Student: What surface does the binder cover on this target, the trafficking protein particle complex subunit 2-like protein from Mesorhabditis?

Tutor: Mostly a helical face with a hydrophobic center and acidic residues along it, plus neighboring strands and loops. All structures and binding outcomes here are computed, not measured.

Student: The target sequence is: MINPGNGALCISIVGKENARLWSGLSDDASRVVCEVELFAHVSLDIVDERATKATENYLGQVYSDHLYKCFAYVSSTGVKFVLVTDSKSQGLRDSEMRAIFKKLHHAYCNAISNPFYVVGQPIKSKHLTEAAKQIFAQ

The starting design, an 88-residue minibinder, is: SGLARRVLREMIAFLRRRPKATSRQQRRIALAMIDIVRWHALQRGEDPEEVDEELAEAREKIEAILEETRGAPFEELMRRLEELERRA

This is the structural model for those sequences.
Amino acid sequence: MINPGNGALCISIVGKENARLWSGLSDDASRVVCEVELFAHVSLDIVDERATKATENYLGQVYSDHLYKCFAYVSSTGVKFVLVTDSKSQGLRDSEMRAIFKKLHHAYCNAISNPFYVVGQPIKSKHLTEAAKQIFAQ
Amino acid sequence: SGLARRVLREMIAFLRRRPKATSRQQRRIALAMIDIVRWHALQRGEDPEEVDEELAEAREKIEAILEETRGAPFEELMRRLEELERRA
């Protein structure tokens, strides 16, 4: 198999001032962890710009180079979700990408509904971890 | 121990693939790499105070190099960062 799965490498959830709230990586990204997370981070400037003009939460592909593509979704509360994929894989259709972000947003909402969770703090959530695992396995 | 070296190694590799990055972009890459390395160190259970102390020193040195090489050829920035990595 030349291109296992959907090419998803990294999921990142960031809050105000790009505070990192949660991060997950596919096994395929094990040798490029810092590279793909850094790619996700540099994409956030474009996410911020696109979010000011967006008519919906899903922003689509916001940044790419010859190795990676970054897709983004911004919640009504300003939480940013980004997914980094391999540029070479025949990636996900638009409907599949939207479903991924809906799944991630739902898991995020579940994680922060804990009355002891403090907004802006790192998230520890089995639901988020499992959701990301399912996404990377697709 | 080793966090500063990890920041520099990964940052240098990322920057070498982006020789046309602006000074603003270079600084963002450096700060983001520090944050990424910090995040993973804390996830491994390393002591936050020790992590922050080591990374603060690295940040200061990296920012100084970025400022001193503003407008210089890309390879001058790389040589300075690689020298700092060897010392870390």

How do they meet?

Tutor: The binder's first two helices cover target Cys34, Leu38 and His41. Binder Arg17, Arg18, Arg28 and Asp35 form salt bridges with target Glu35, Asp65, Asp45 and Arg20, respectively. Replacements are always in the binder, and the partners they touch belong to the target.

Student: What does Arg6→Tyr + Glu10→Leu + Ala32→Leu do?

Tutor: Arg6 grazes target Cys34, Glu10 rests on it, and Ala32 meets His41. This mutant is predicted to bind worse than the start. Tyr6 and Leu10 touch Cys34 and Leu32 reaches Leu38, but binder Ile29 loses Leu38 and Met33 loses Cys34. The added bulk may displace existing packing.

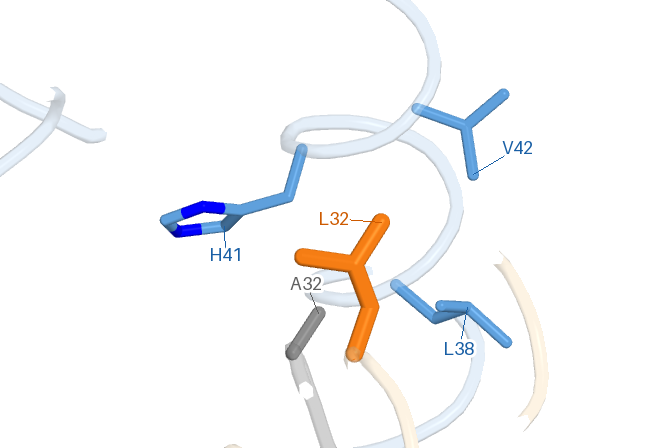
Ala32→Leu beside target Leu38, His41 and Val42, with the old side chain gray, the new one orange and target residues blue. Throughout, dashed lines are the polar contacts of just the one model drawn; the description keeps to bonds found in a majority of the models.

Student: And Phe14→Tyr + Ile29→Met?

Tutor: Phe14 lies against target Glu35, Leu38 and Phe39, and Ile29 against Leu38. The pair is expected to enhance affinity, giving the best design so far. Tyr14 keeps only Leu38, while Met29 spans Leu38 and Val42. Flexible methionine may suit that hydrophobic patch, but the salt bridges to Glu35 and Asp65 disappear, so contacts explain the gain only partly.

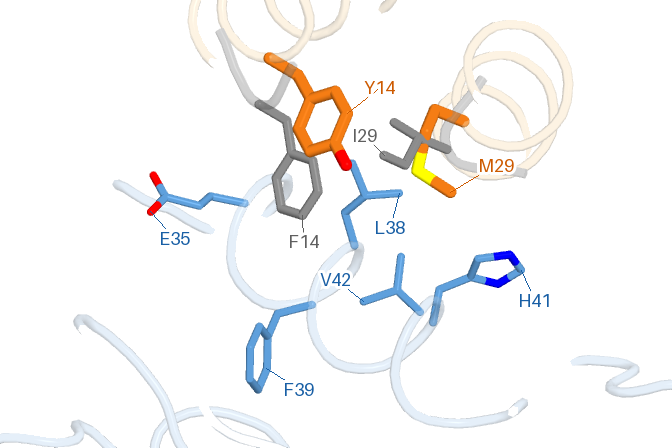
Phe14→Tyr + Ile29→Met near target Glu35, Leu38, Phe39 and Val42.

Student: From there, what about Arg6→Glu + Asp35→Ser + Ile36→Thr?

Tutor: Arg6 skims target Val33 and Cys34, Asp35 pairs with Arg20, and Ile36 covers Cys34, Glu37 and Leu38. The calculation strongly disfavors this mutant. Glu6 disengages, Ser35 only brushes Arg20, and Thr36 hydrogen-bonds to Arg20 but keeps just Glu37 of the old partners. Polar contacts probably cannot repay the lost hydrophobic cover and charge pairing.

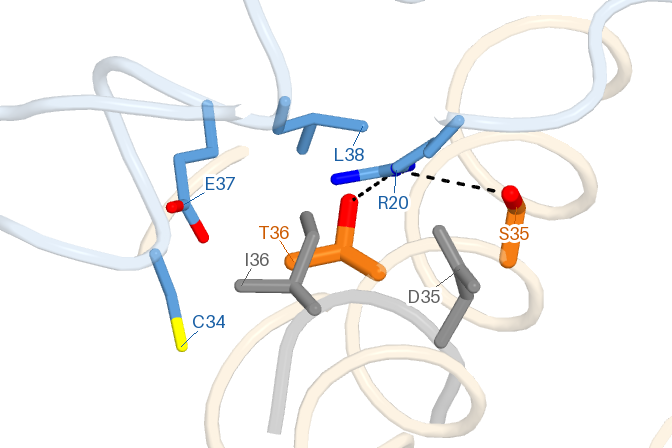
Ile36→Thr + Asp35→Ser with target Arg20, Cys34, Glu37 and Leu38.

Student: How about Glu10→Ala + Met29→Trp + Ala32→Arg?

Tutor: The old residues touch target Cys34, the Leu38 and Val42 patch, and His41, respectively. The combination is predicted to diminish binding sharply. No reliable binding arrangement emerges, so crowding by the two large side chains is only a guess.

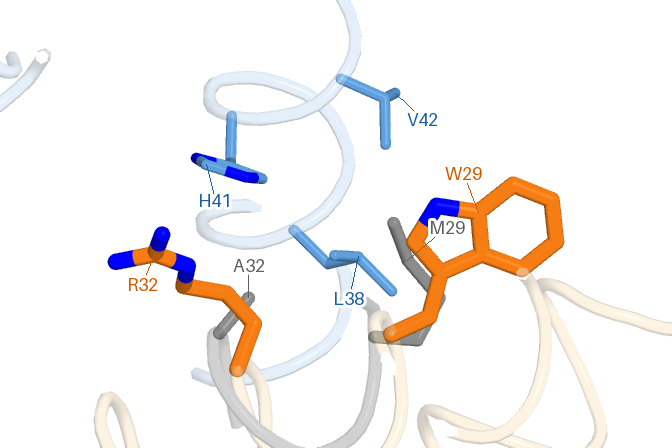
Ala32→Arg + Met29→Trp near target Leu38, His41 and Val42.

Student: What happens with Arg28→Lys + Asp35→Glu?

Tutor: Arg28 pairs with target Asp45, and Asp35 with Arg20. Although both charges are preserved, the mutant is predicted to bind far worse. Lys28 holds its salt bridge, but the binder's new Glu35 finds no lasting partner, and binder Trp39 loses its hydrogen bond to Ser23. The longer acid may fit this arrangement poorly.

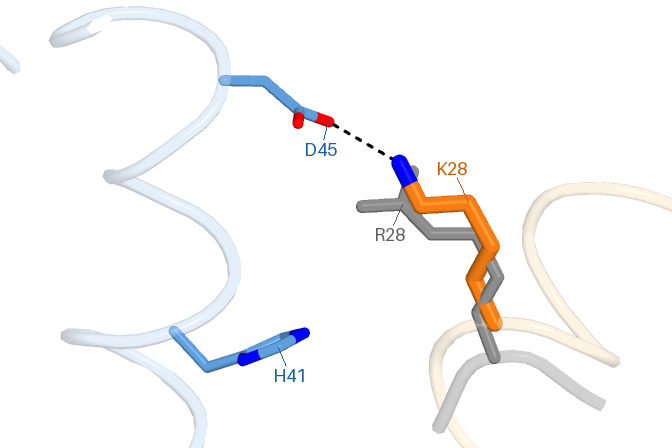
Arg28→Lys beside target His41 and Asp45.

Student: And Glu10→Ser + Tyr14→Trp + Arg17→Lys?

Tutor: Glu10 contacts target Cys34, Tyr14 contacts Leu38, and Arg17 now just grazes Glu35. These replacements are expected to reduce affinity. Ser10 and Trp14 keep the same partners and Lys17 has none, while binder Met33 leaves Cys34 and Trp39 loses its Ser23 hydrogen bond. Perhaps the larger ring disturbs how the helices sit.

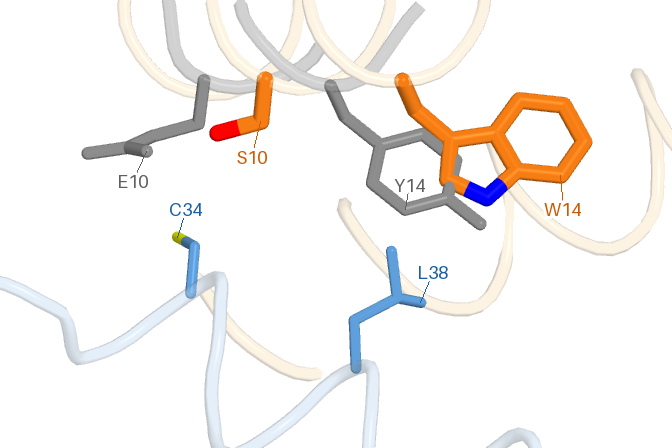
Tyr14→Trp + Glu10→Ser against target Cys34 and Leu38.

Student: What of Arg28→Asn + Asp35→Asn + Ile36→Val?

Tutor: The first two form the salt bridges to target Asp45 and Arg20, and Ile36 covers Cys34, Glu37 and Leu38. A large drop in affinity is predicted. Val36 retains those partners, but neither neutral asparagine can keep a salt bridge, which is the likelier cause.

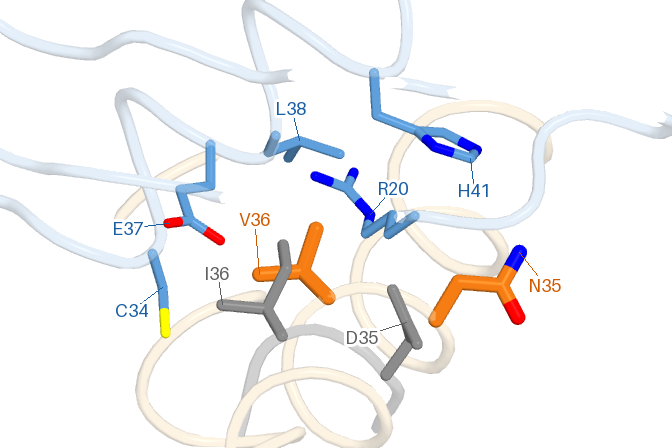
Ile36→Val + Asp35→Asn among target Arg20, Glu37, Leu38 and His41.

Student: How does Arg6→Glu + Ile36→Met fare?

Tutor: Arg6 lightly touches target Val33 and Cys34, while Ile36 sits over Cys34, Glu37 and Leu38. This pair is heavily disfavored by the calculation. Glu6 loses contact, Met36 trades Cys34 for His41, and the binder moves, giving up its Arg20 salt bridge and Trp39's hold on Trp22. Unbranched methionine may seat poorly, or the new acid may be unwelcome near an acidic helix.

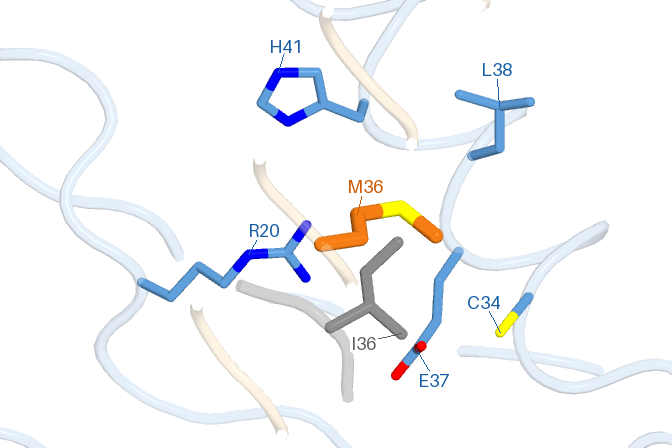
Ile36→Met with target Cys34, Glu37, Leu38 and His41.

Student: And Arg28→Lys + Ile36→Phe + Trp39→Ile?

Tutor: Arg28 pairs with target Asp45 and Ile36 covers the central helix. Trp39 lies against Arg20, Leu21, Trp22 and Pro122, and hydrogen-bonds to Ser23. The mutant is expected to bind much worse, and no dependable complex is modelled. Phenylalanine may be too bulky, and isoleucine offers neither tryptophan's broad ring nor its hydrogen-bond donor.

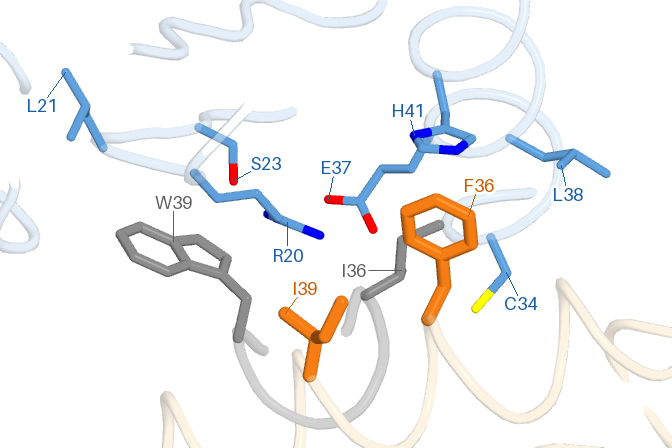
Ile36→Phe + Trp39→Ile near target Arg20, Ser23, Glu37 and Leu38.

Student: What about Glu10→Asp + Met29→Phe?

Tutor: Glu10 rests on target Cys34, and Met29 spans Leu38 and Val42. The change is predicted to diminish binding. Asp10 keeps Cys34, but Phe29 reaches only Val42, and binder Trp39 loses its Ser23 hydrogen bond. A rigid ring may follow this patch less well than methionine.

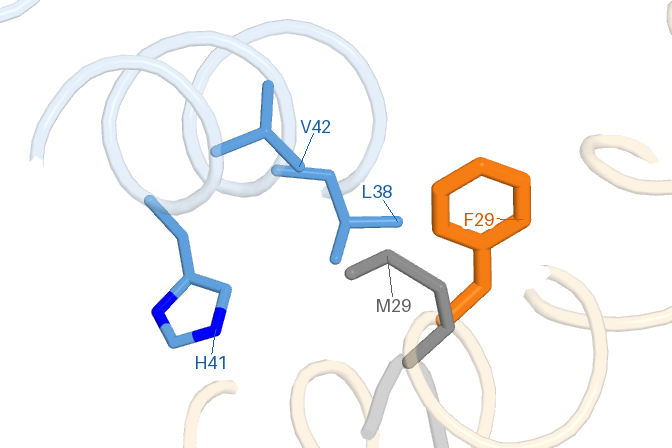
Met29→Phe beside target Leu38, His41 and Val42.

Student: And Arg17→Lys + Ala32→Gly + Val37→Ile?

Tutor: Arg17 grazes target Glu35, Ala32 meets His41, and Val37 brushes Cys34. This mutant is predicted to boost binding greatly and becomes the best design so far. The binder resettles, and Lys17 pairs with Glu35, touches Leu67 and makes a backbone hydrogen bond with His66. Binder Arg18 regains Asp65, although the Arg20 salt bridge and Ser23 hydrogen bond go. Gly32 and Ile37 touch only lightly. Lys17 had no partner in the earlier mutant, so the shift, perhaps allowed by tiny glycine, probably matters.

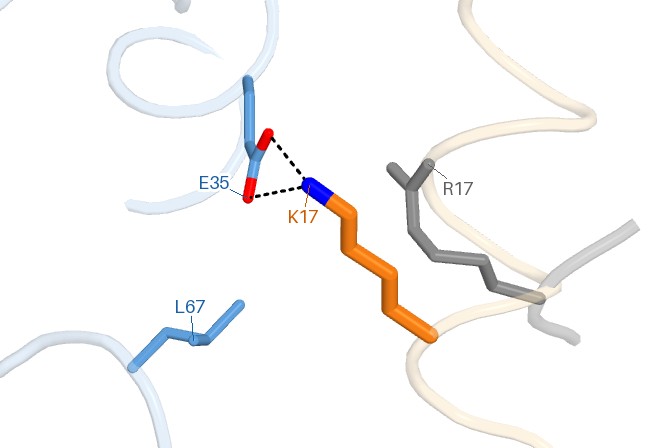
Arg17→Lys with target Glu35 and Leu67.

Student: On that design, what does Lys17→Phe + Ile36→Lys + Trp39→Glu do?

Tutor: Lys17 holds target Glu35, His66 and Leu67, Ile36 covers Cys34, Glu37, Leu38 and His41, and Trp39 meets Arg20 and Ser23. The replacements are expected to reduce affinity severely, and the binder cannot be placed with any certainty. Removing a salt bridge while putting charges at two packing positions plausibly undoes the interface.

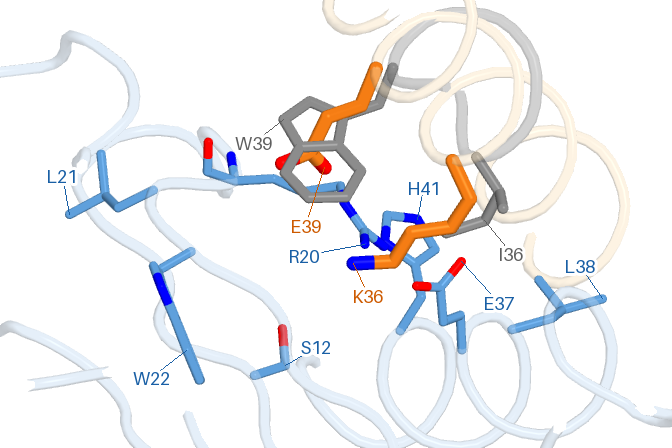
Ile36→Lys + Trp39→Glu, laid onto the earlier design's pose, near target Arg20, Trp22, Glu37 and Leu38.

Student: How about Arg18→Asn + Met29→Val?

Tutor: Arg18, in a loop, pairs with target Asp65, while Met29 now only skims Leu38 and Val42. The pair is predicted to bind far worse. Val29 touches Leu38, but Asn18 has no partner and binder Lys17 loses its His66 hydrogen bond. The Arg20 salt bridge returns, yet apparently cannot make up for the loosened hold on the target's loop.

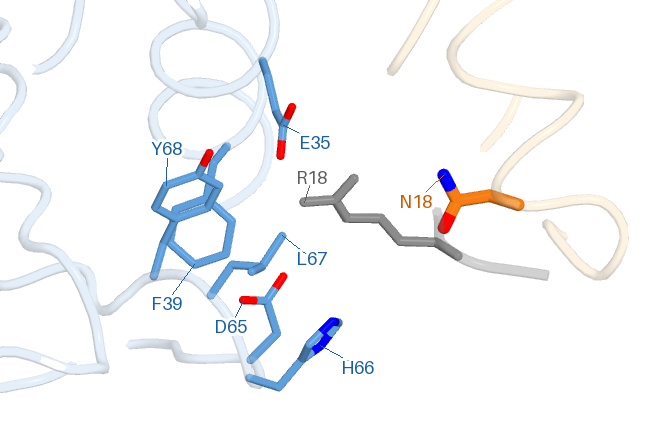
Arg18→Asn near target Asp65, His66 and Leu67.

Student: And Arg6→Gln + Lys17→Ala + Gly32→Glu?

Tutor: Arg6 brushes target Cys34, Lys17 grips Glu35, His66 and Leu67, and Gly32 lies lightly by Leu38 and His41. The calculation strongly disfavors the combination. Glu32 gains an Arg20 salt bridge and meets Leu38 and His41, but Gln6 and Ala17 touch nothing consistently. Losing the lysine's contacts, or filling the space at position 32, may outweigh the new pairing.

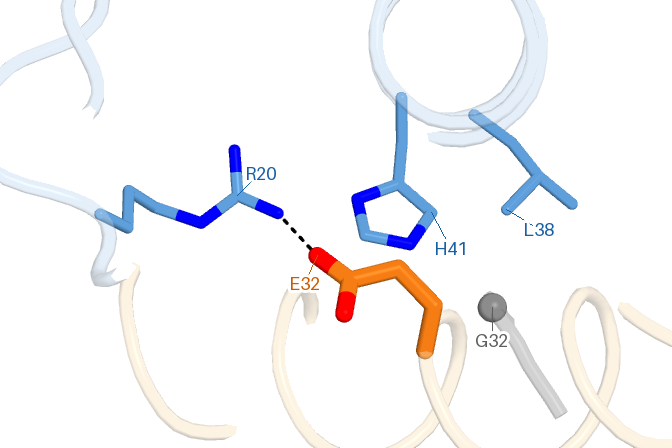
Gly32→Glu with target Arg20, Leu38 and His41.

Student: What comes of Arg6→Asp + Ile37→Tyr + Trp39→Tyr?

Tutor: Arg6 and Ile37 both skim target Cys34, and Trp39 rests on Arg20 and Ser23. Predicted binding diminishes steeply. Asp6 disengages, Tyr37 meets Cys34, and Tyr39 adds Trp22, Pro122 and a hydrogen bond to Ser23's backbone. However, the binder moves, so Lys17 loses His66 and Ile36 loses Cys34. Gains at one edge seem to cost contacts elsewhere.

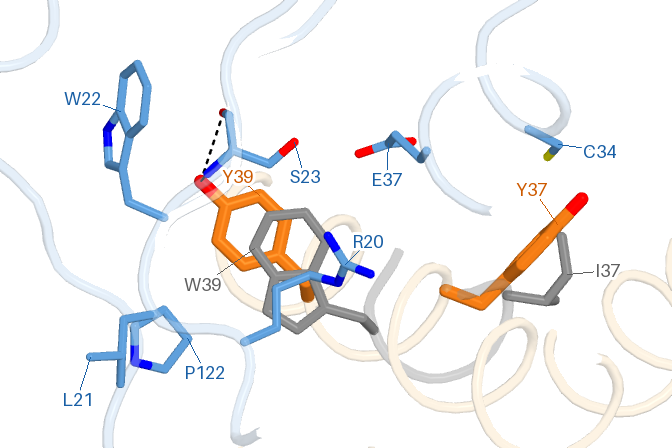
Trp39→Tyr + Ile37→Tyr near target Arg20, Trp22, Ser23, Cys34 and Pro122.

Student: And Ala13→Lys + Glu54→Val?

Tutor: Ala13 in the first helix and Glu54 in the third have no regular target partner. The mutant is predicted to bind about the same, and is not kept. Neither new residue engages the target, which probably explains the indifference.

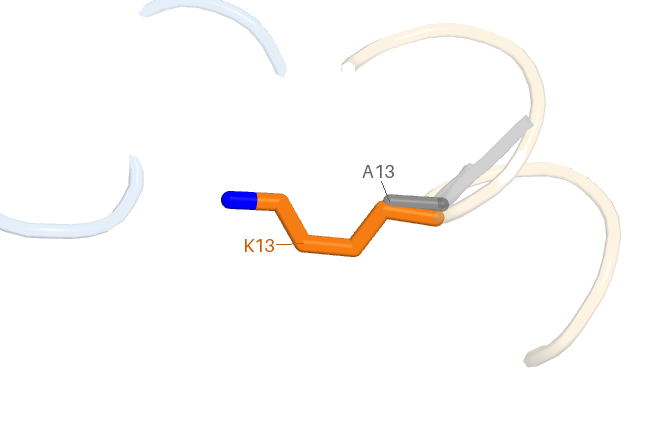
Ala13→Lys, with no target residue close enough to be drawn.

Student: What about Arg28→Lys + Ile36→Val + His40→Asn?

Tutor: Arg28 touches target Val42 and pairs with Asp45, Ile36 covers Cys34, Glu37, Leu38 and His41, and His40 hydrogen-bonds to Glu37. This mutant is favored by the calculation and is carried forward. Lys28 lies against Asp45 and keeps the salt bridge, Val36 gives up only Cys34, and Asn40 retains the hydrogen bond. Smaller side chains may fit more comfortably, though the contacts show no clear cause.

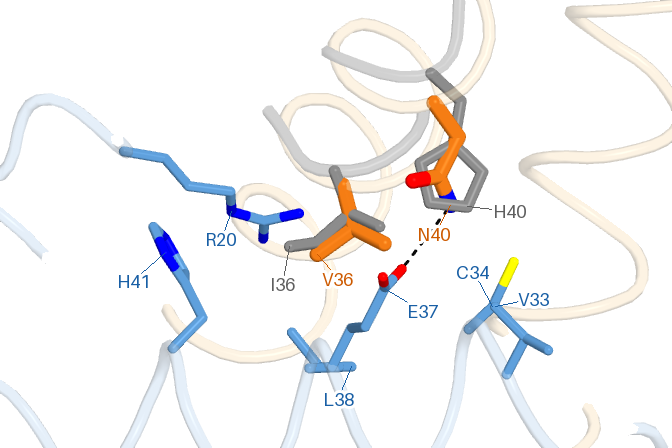
Ile36→Val + His40→Asn with target Cys34, Glu37, Leu38 and His41.

Student: Which design comes out best overall?

Tutor: That one, with a confidently modelled interface and far better predicted binding than the start. It carries Phe14→Tyr + Arg17→Lys + Arg28→Lys + Ile29→Met + Ala32→Gly + Ile36→Val + Val37→Ile + His40→Asn.

Its sequence is: SGLARRVLREMIAYLRKRPKATSRQQRKMALGMIDVIRWNALQRGEDPEEVDEELAEAREKIEAILEETRGAPFEELMRRLEELERRA

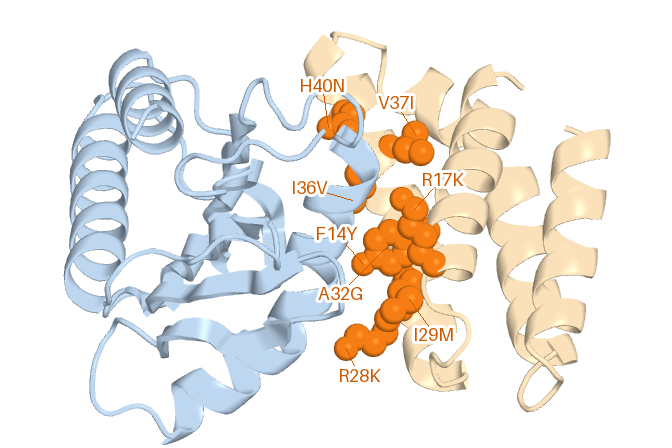
The whole final complex, with the target pale blue, the binder pale orange and side chains that differ from the start as orange spheres.

Student: So what does this target want from a binder?

Tutor: The predictions favor hydrophobic cover of target Leu38 and Cys34, supplied by binder Tyr14, Met33, Val36 and Ile37, with Glu10 alongside. They favor positive charges at binder positions 17, 18 and 28, facing target Glu35, Asp65 and Asp45. Binder Trp39 supplies a broad ring against target Arg20, Trp22 and Ser23, and Asn40 a hydrogen-bond donor for Glu37.

Because replacements come in groups, individual credit remains uncertain. Still, the calculations favor a tiny residue at binder position 32 and a compact, branched hydrophobic one at 36. They disfavor mutants that put aromatic rings at 29, remove the positive charges, or replace Arg6, Trp39 or Asp35, even though Asp35's salt bridge is absent from the final model.